Interviewer: The target is a DUF2750 domain-containing protein from Bacteria, and the binder is a minibinder of 79 residues. The two starting sequences are these.
Target: MKARHNLNALEDRVRPIADLCLQCFDEEMSTAAAQAERFFSEVIAHGSVWSIQDGEGFPTSTNLDGETAMPFWSLESRAQKVIDNVIAYNSFRTRRIELSEFLDRWLSGLKRDGLAVGINWSGKRAIGYDMTPENVRTRIEISR
Starting binder: MSPYERFARRAARTITALAREDPEAAELLFRILLPQVSRRAGLETARRIMELTEEEHARRGVPMAGDYEEDFEELFASQ

Computed backbone of the complex, before any changes:
């Protein structure tokens, strides 16, 4: 029942929906890219990475694909904001990690444990870009 | 949740919502959208949209607009 004269009307109705979906995608990727750029520039400028911990250790979060990441922030204020605004993290405290220690010990440990690096997670759901430890190391080393 | 996964879920929900109104339109949306997603975010993200669309149709009780897996294979047979 797909006559030639019906194709234009259907496409005219569907094309705007597709365009809106793609526009939303482009905006979300631009935001994630901007957060990743801030992470690397600030970490290099300050020589430190921030984590959060409680008495039992450092938090991880597993996504729906089964990938587990440990979050890190480029500034204490970014990490503290997540502590303040995300109920699951309210009991944590910030912890500074010196950049050389992050590169030499933390990234290697995360790789060994099969964990990704959460990059400047933000918002009430603590969501953000995740990267492999190897990619994080490369990005820092290229930019130093 | 990665930005790719978040987008894929939104895309699947959008296709499913359209399918409730017009299954032919939903299949067309799928066929227009997935090649564009593959160019922007890679084939794995496009495949994820296909999988999530089928799951979302099932979850919401929406009849399948067509065979999305067959559509996917047709769109990407040369990759």
């Amino acid at each position: 029942m797909k006559a030639r004269h019906n194709l234009n009307a259907l496409e005219d109705r569907v094309r705007p929906i597709a365009d809106l979906c793609l526009q939303c995608f482009d905006e979300e990727m631009s935001t994630a890219a901007a957060q990743a750029e801030r992470f690397f520039s600030e970490v290099i400028a300050h020589g430190s990475v921030w984590s959060i911990q409680d008495g039992e250790g450092f938090p991880t979060s597993t996504n729906l694909d089964g990938e587990t990441a440990m979050p890190f922030w480029s500034l204490e204020s970014r990490a503290q904001k997540v502590i303040d605004n995300v109920i699951a993290y309210n009991s944590f405290r910030t912890r500074r990690i010196e950049l050389s220690e992050f590169l030499d010990r933390w990234l290697s440990g995360l790789k060994r444990d099969g964990l990704a690096v959460g990059i400047n997670w933000s918002g009430k759901r603590a969501i953000g870009y995740d990267m492999t430890p190897e990619n994080v190391r490369t990005r820092i080393e290229i930019s130093r | 949740m990665s930005p790719y996964e978040r987008f894929a879920r939104r895309a699947a929900r959008t296709i499913t919502a359209l399918a409730r109104e017009d299954p032919e339109a939903a299949e067309l949306l799928f066929r227009i959208l997935l090649p564009q997603v593959s160019r922007r975010a890679g084939l794995e993200t496009a495949r994820r949209i296909m999988e999530l669309t089928e799951e979302e149709h099932a979850r919401r009780g929406v009849p399948m607009a067509g065979d999305y897996e067959e559509d996917f294979e047709e769109l990407f047979a040369s990759q």
Where on the target does the binder sit?

Designer: Mostly on target helices. One stretch offers Leu10, Glu11, Val14, Ile17 and Ala18; another offers Cys21, Leu22, Phe25, Glu28 and Met29. Around them lie a strand residue, Asn63, and loop residues including Asp65 and Tyr129. The surface is therefore greasy, with charges at its edges. In the starting model, binder helices 1 and 2 cover it. Leu28, Leu29 and Leu33 of the binder meet the greasy part, while its Arg6 and Arg10 pair with target Glu28, Arg40 with Asp26, and Asp22 with Arg13.

Interviewer: How far can these effects be trusted?

Designer: They are all computed: both the structures and the effects on binding come from a prediction model, and none has been measured at the bench.

Interviewer: Trial 1 takes the starting design as the template and puts methionine in place of Leu28, in helix 2. Gain, loss or no change?

Designer: No change is predicted, so the template stays as it is. Leu28 touches target Leu10, Glu11 and Val14; Met28 keeps Leu10 and Val14 but loses Glu11. Both side chains are nonpolar and similar in size, which probably explains the tie.

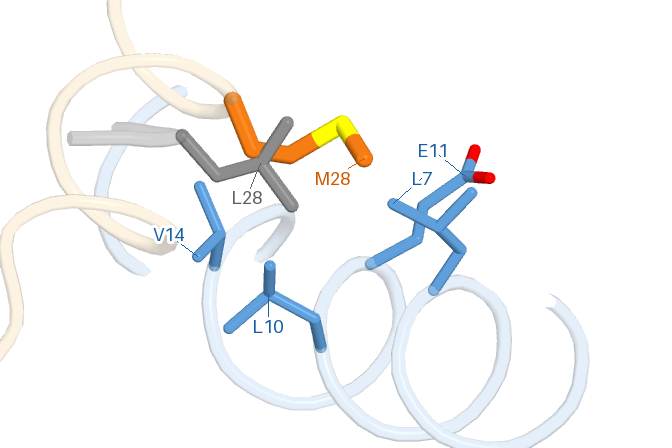
Close-up of methionine (orange) in place of Leu28 (gray), with target residues Leu7, Leu10, Glu11 and Val14 in blue. Here and below, any dashes link polar atoms that lie close in one sampled model; the text counts only contacts that most of the models share.

Interviewer: Trial 2 moves one residue along helix 2, with valine in place of Leu29. Does it compromise recognition of the target?

Designer: Yes, recognition is predicted to be compromised, and the substitution is dropped. Leu29 lies against target Val14, Ile17 and Ala18. With Val29 the model no longer settles on a reliable placement, so there are no new contacts to compare. Valine is also nonpolar but smaller, so it may fill this greasy spot less well.

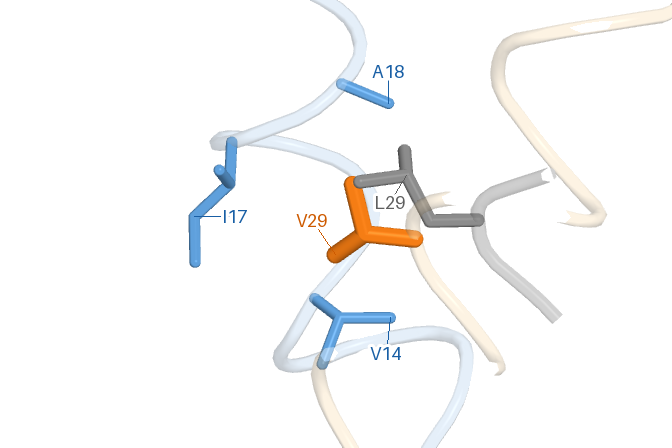
Close-up of valine in place of Leu29, with target residues Val14, Ile17 and Ala18.

Interviewer: Trial 3 puts isoleucine in place of Arg9, in helix 1. Should it be avoided?

Designer: Not necessarily; it is predicted to be neutral, and the template is kept. Neither Arg9 nor Ile9 holds a lasting contact with the target, so swapping a charged side chain for a greasy one probably has little to act on.

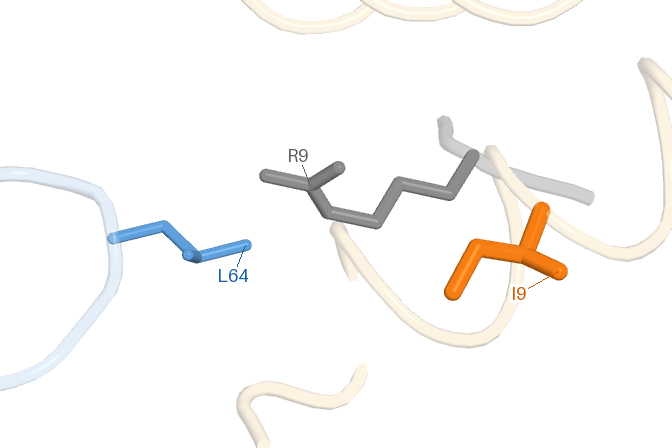
Close-up of isoleucine in place of Arg9, with target residue Leu64.

Interviewer: Trial 4 puts lysine in place of Arg6, also in helix 1. I hope you don't mind my asking, but does it reduce how well the binder holds onto the target?

Designer: No, the predicted hold is unaffected, and Arg6 remains. Arg6 forms a salt bridge with target Glu28. Lys6 still rests against Glu28, though the salt bridge is no longer seen. The positive charge beside an acidic residue is kept, which may be why little changes.

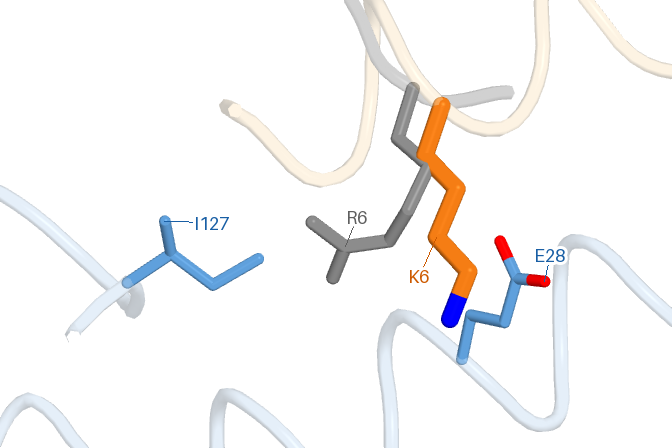
Close-up of lysine in place of Arg6, with target residues Glu28 and Ile127.

Interviewer: Trial 5 puts leucine in place of Pro3, near the start of helix 1. Gain, loss or no change?

Designer: A plain gain is predicted, and Leu3 enters the template. Pro3 touches target Met29 and Tyr129; Leu3 keeps both and adds Glu28. A likely reason is that leucine's larger nonpolar side chain covers more of this patch.

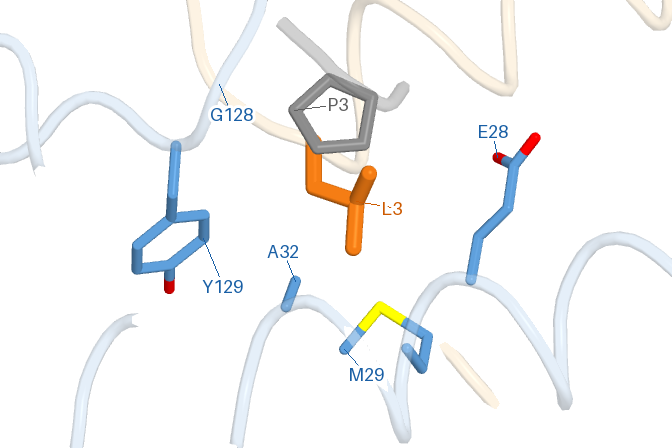
Close-up of leucine in place of Pro3, with target residues Glu28, Met29, Ala32, Gly128 and Tyr129.

Interviewer: With Leu3 in place, trial 6 goes to helix 3 and puts lysine in place of Arg48. Does that compromise recognition of the target?

Designer: No, recognition is predicted to be unaffected, and Arg48 stays. Either residue forms a salt bridge with target Asp65, so the shared positive charge probably matters more than the choice between them. Elsewhere, Glu5 gains Asn63 and Glu24 gains Leu10, while Leu3 loses Tyr129.

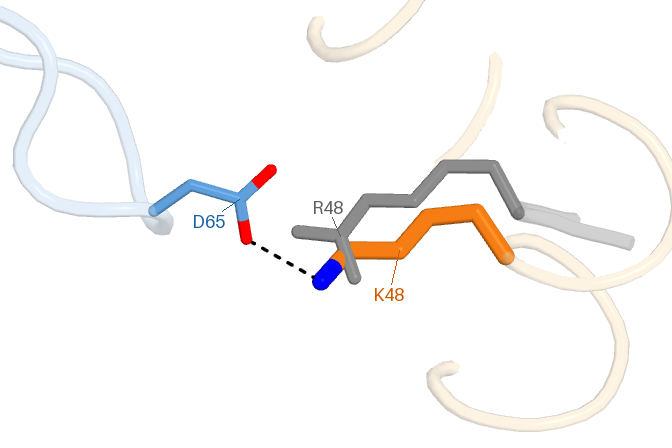
Close-up of lysine in place of Arg48, with target residue Asp65.

Interviewer: Trial 7 returns to position 6, this time with tyrosine in place of Arg6. Should it be avoided?

Designer: No, it is predicted to boost binding by a large margin, and Tyr6 joins the template. In the Leu3 template, the side chain of Arg6 hydrogen-bonds to the backbone of target Gly128. Tyr6 instead lies against Arg125 and Ile127. An aromatic ring can suit both a greasy neighbour and a positively charged one, which may help.

Interviewer: Does anything else move?

Designer: Yes. The backbone of binder Met1 now hydrogen-bonds to the backbones of Ala126 and Gly128, and Leu3 reaches Phe25. In exchange, Tyr4 loses Met29 and Arg9 loses a salt bridge with Asp65. How much of the gain belongs to the ring itself can't be separated from these shifts.

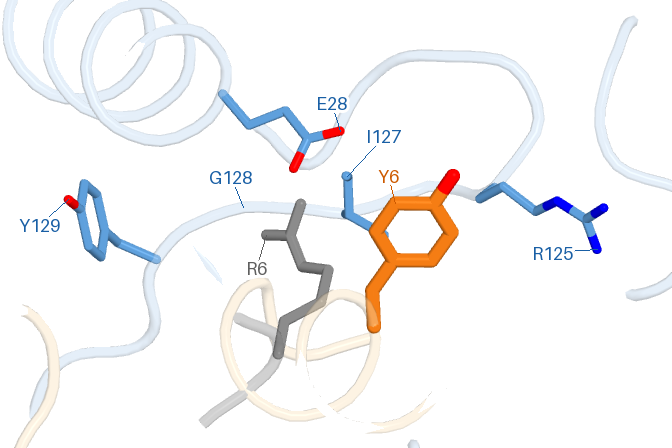
Close-up of tyrosine in place of Arg6, with target residues Glu28, Arg125, Ile127, Gly128 and Tyr129.

Interviewer: Trial 8 puts asparagine in place of Ser2, in the loop before helix 1. I hope you don't mind my asking, but does it reduce how well the binder holds onto the target?

Designer: No, the hold is predicted to become plainly firmer, and Asn2 is carried forward. Ser2 only grazes target Asn63, Gly128 and Asp130. Asn2 rests on Asp130 and hydrogen-bonds to it. Asparagine is polar and larger than serine, so it is probably better able to reach that partner.

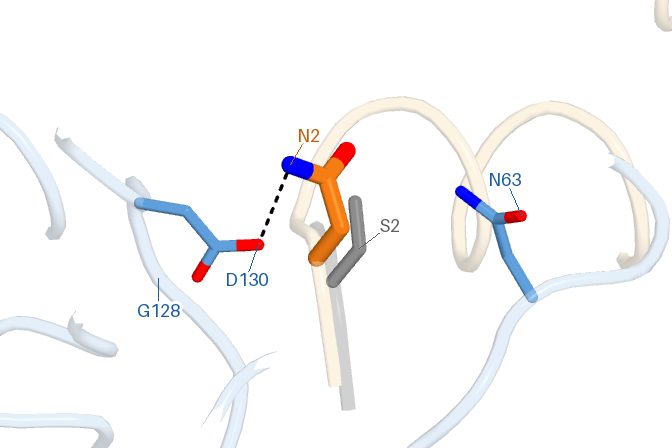
Close-up of asparagine in place of Ser2, with target residues Asn63, Gly128 and Asp130.

Interviewer: So the template now holds Asn2, Leu3 and Tyr6. Trial 9 puts methionine in place of Ala41, in helix 2. Gain, loss or no change?

Designer: A loss is predicted, and Ala41 is retained. Ala41 touches target Phe25; Met41 touches Phe25 and Met29. Phe7 also gains Glu28 and Met29, yet Leu3 loses Glu28, and both Tyr4 and Arg40 lose Phe25. The bulkier side chain may be crowding its neighbours, so a longer contact list at one position need not mean better predicted binding.

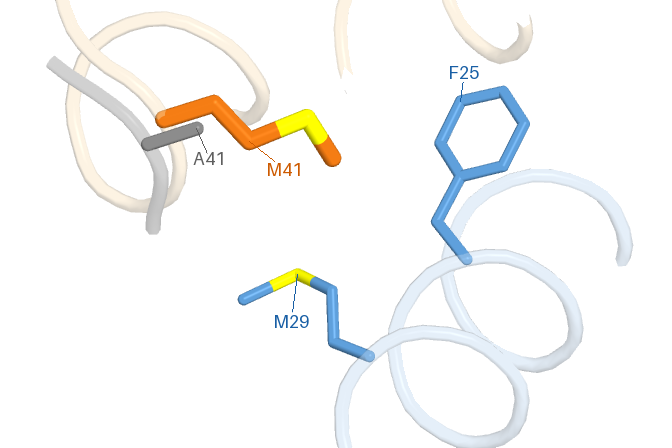
Close-up of methionine in place of Ala41, with target residues Phe25 and Met29.

Interviewer: Trial 10 puts alanine in place of His57, in helix 3. Does it compromise recognition of the target?

Designer: No, recognition is predicted to be unaffected, and His57 stays. Neither side chain has a steady contact with the target, so trimming it probably removes nothing the interface uses.

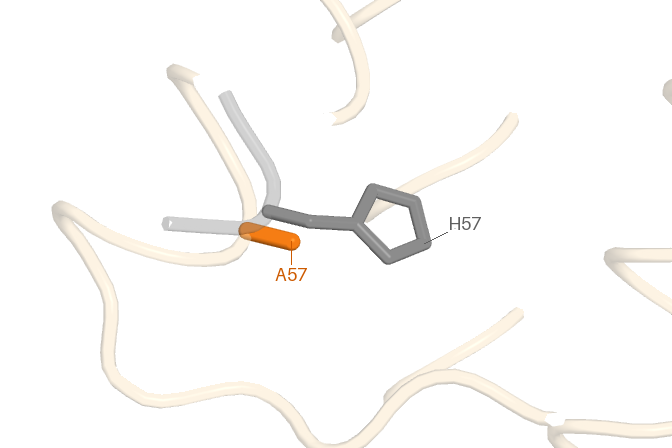
Close-up of alanine in place of His57, with no target residue close enough to be drawn.

Interviewer: Trial 11 goes back to position 28, with tyrosine in place of Leu28. Should it be avoided?

Designer: Not necessarily; the prediction is neutral, and Leu28 stays. Tyr28 keeps target Leu10, Glu11 and Val14 and adds a hydrogen bond to Glu11, while Ile32 gains Ala18. Tyrosine offers both a ring and a polar group, which fits this mixed spot, but the contacts don't show why the extra bond brings no gain.

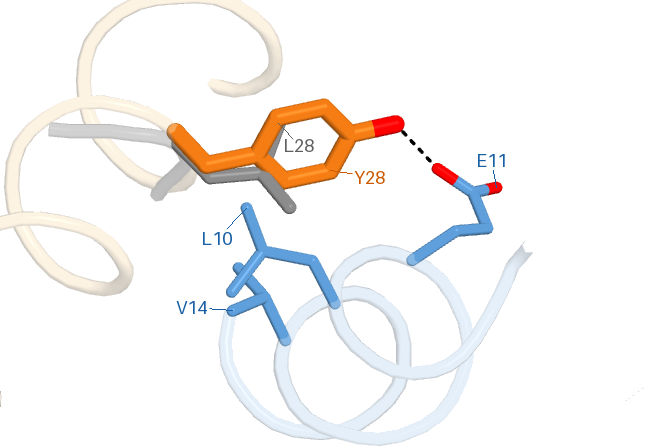
Close-up of tyrosine in place of Leu28, with target residues Leu10, Glu11 and Val14.

Interviewer: Trial 12 puts methionine in place of Thr14, in helix 1. I hope you don't mind my asking, but does it reduce how well the binder holds onto the target?

Designer: No, the predicted hold is unaffected, and Thr14 stays. Both residues touch target Cys21. Tyr4 gains Met29 and Ile32 gains Ala18, while Leu18 loses Ile17. The larger nonpolar side chain finds no additional partner of its own, which may be why nothing is won.

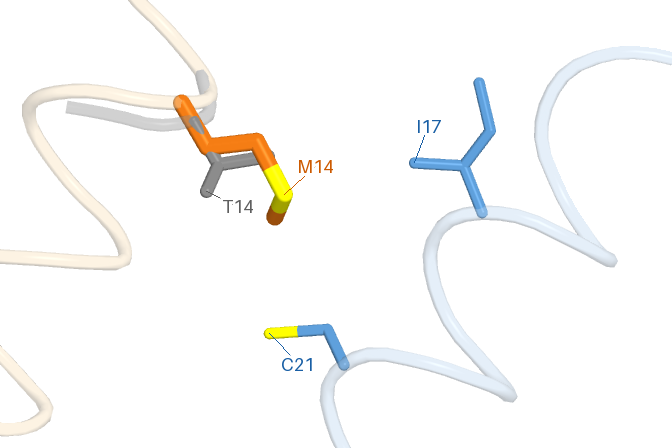
Close-up of methionine in place of Thr14, with target residues Ile17 and Cys21.

Interviewer: Trial 13 puts phenylalanine in place of Leu18, further along helix 1. Gain, loss or no change?

Designer: No change is predicted, and Leu18 stays. Both side chains meet target Ile17, and with Phe18 both Ile32 and Leu33 also reach Ala18. Ile17 probably accepts either nonpolar partner.

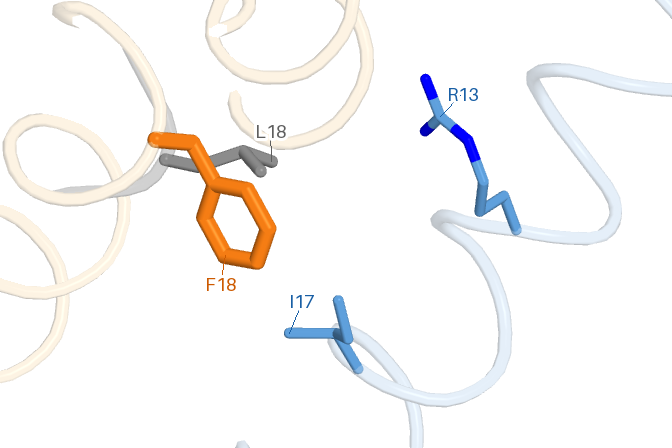
Close-up of phenylalanine in place of Leu18, with target residues Arg13 and Ile17.

Interviewer: Trial 14 puts leucine in place of Phe7, in helix 1. Does it compromise recognition of the target?

Designer: No, recognition is predicted to be unaffected, and Phe7 stays. Phe7 touches target Phe25; Leu7 touches Phe25 and Glu28. Around it, Arg10 loses its salt bridge with Glu28 but meets Cys24, Tyr4 trades Phe25 for Met29, Arg9 gains Leu64, and Arg40 loses Phe25. These changes may offset one another, though the contacts alone can't settle it.

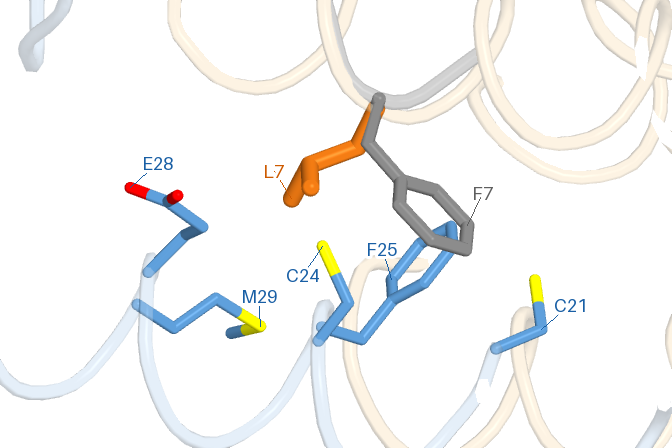
Close-up of leucine in place of Phe7, with target residues Cys21, Cys24, Phe25, Glu28 and Met29.

Interviewer: Trial 15 puts aspartate in place of Glu5, in helix 1. Should it be avoided?

Designer: Not necessarily; it is predicted to be neutral, and Glu5 stays. Both touch target Asn63. Asp5 adds contact with Leu64 and a hydrogen bond from its side chain to that residue's backbone, but Asn2 no longer rests on Asp130. The new contact may simply make up for the weakened one.

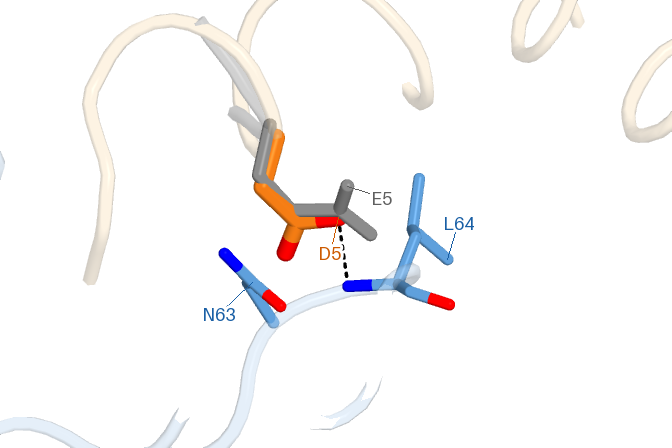
Close-up of aspartate in place of Glu5, with target residues Asn63 and Leu64.

Interviewer: Trial 16 puts leucine in place of Ile32, in helix 2. I hope you don't mind my asking, but does it reduce how well the binder holds onto the target?

Designer: No, the predicted hold is unaffected, and Ile32 stays. Both residues lie against target Arg15, while Leu18 loses Ile17. The two side chains are equally greasy and the same size, so a tie is unsurprising.

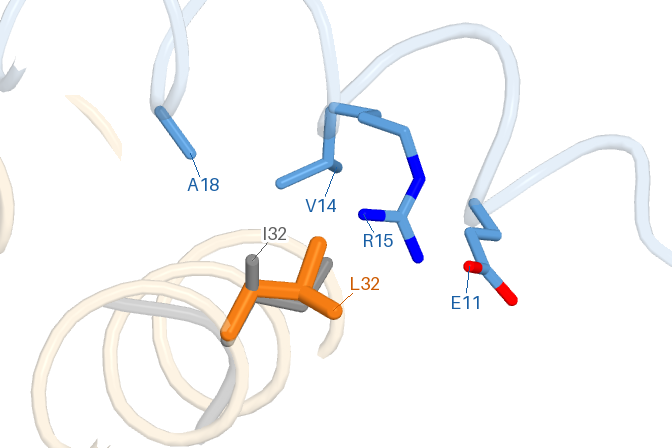
Close-up of leucine in place of Ile32, with target residues Glu11, Val14, Arg15 and Ala18.

Interviewer: Which design stands at the end?

Designer: The one from trial 8, with Asn2, Leu3 and Tyr6. It is predicted to bind far better than the starting design.
Final binder: MNLYEYFARRAARTITALAREDPEAAELLFRILLPQVSRRAGLETARRIMELTEEEHARRGVPMAGDYEEDFEELFASQ

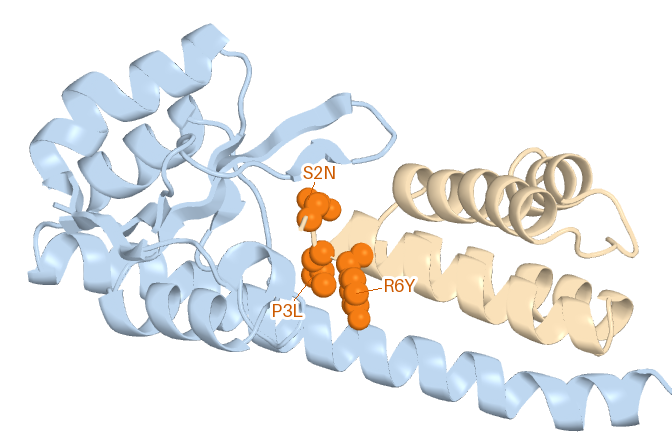
The whole final complex, with the target in pale blue, the binder in pale orange, and the side chains that differ from the start as orange spheres.

Interviewer: What does this target want from a binder?

Designer: The predictions favor attention to the start of helix 1 and the loop before it. Position 3 favors leucine over proline, against Met29 and Tyr129. Position 6 favors tyrosine near Arg125 and Ile127; arginine and lysine tie there, though they were compared before Leu3 arrived. Position 2 favors asparagine, which can hydrogen-bond to Asp130.

Interviewer: And in helix 2?

Designer: Keep leucine at position 29, against Val14, Ile17 and Ala18, since shortening it to valine is predicted to hurt. Keep position 41 small, since methionine there is predicted to hurt too. Position 28 tolerates leucine, methionine or tyrosine, and position 32 takes isoleucine or leucine.

Interviewer: What about the remaining positions?

Designer: Position 18 accepts leucine or phenylalanine against Ile17, position 7 phenylalanine or leucine against Phe25, and position 14 threonine or methionine against Cys21. Position 5 takes either acid near Asn63. Position 48 wants a positive charge facing Asp65, as far as arginine and lysine show. Binder Arg10, Arg40 and Asp22 also pair with opposite charges on the target, but no substitution tests them directly. Changes at positions 9 and 57, which had no steady contact when tested, gain nothing. So avoid trimming Leu29 or crowding Ala41, and don't count on an added contact to improve predicted binding by itself.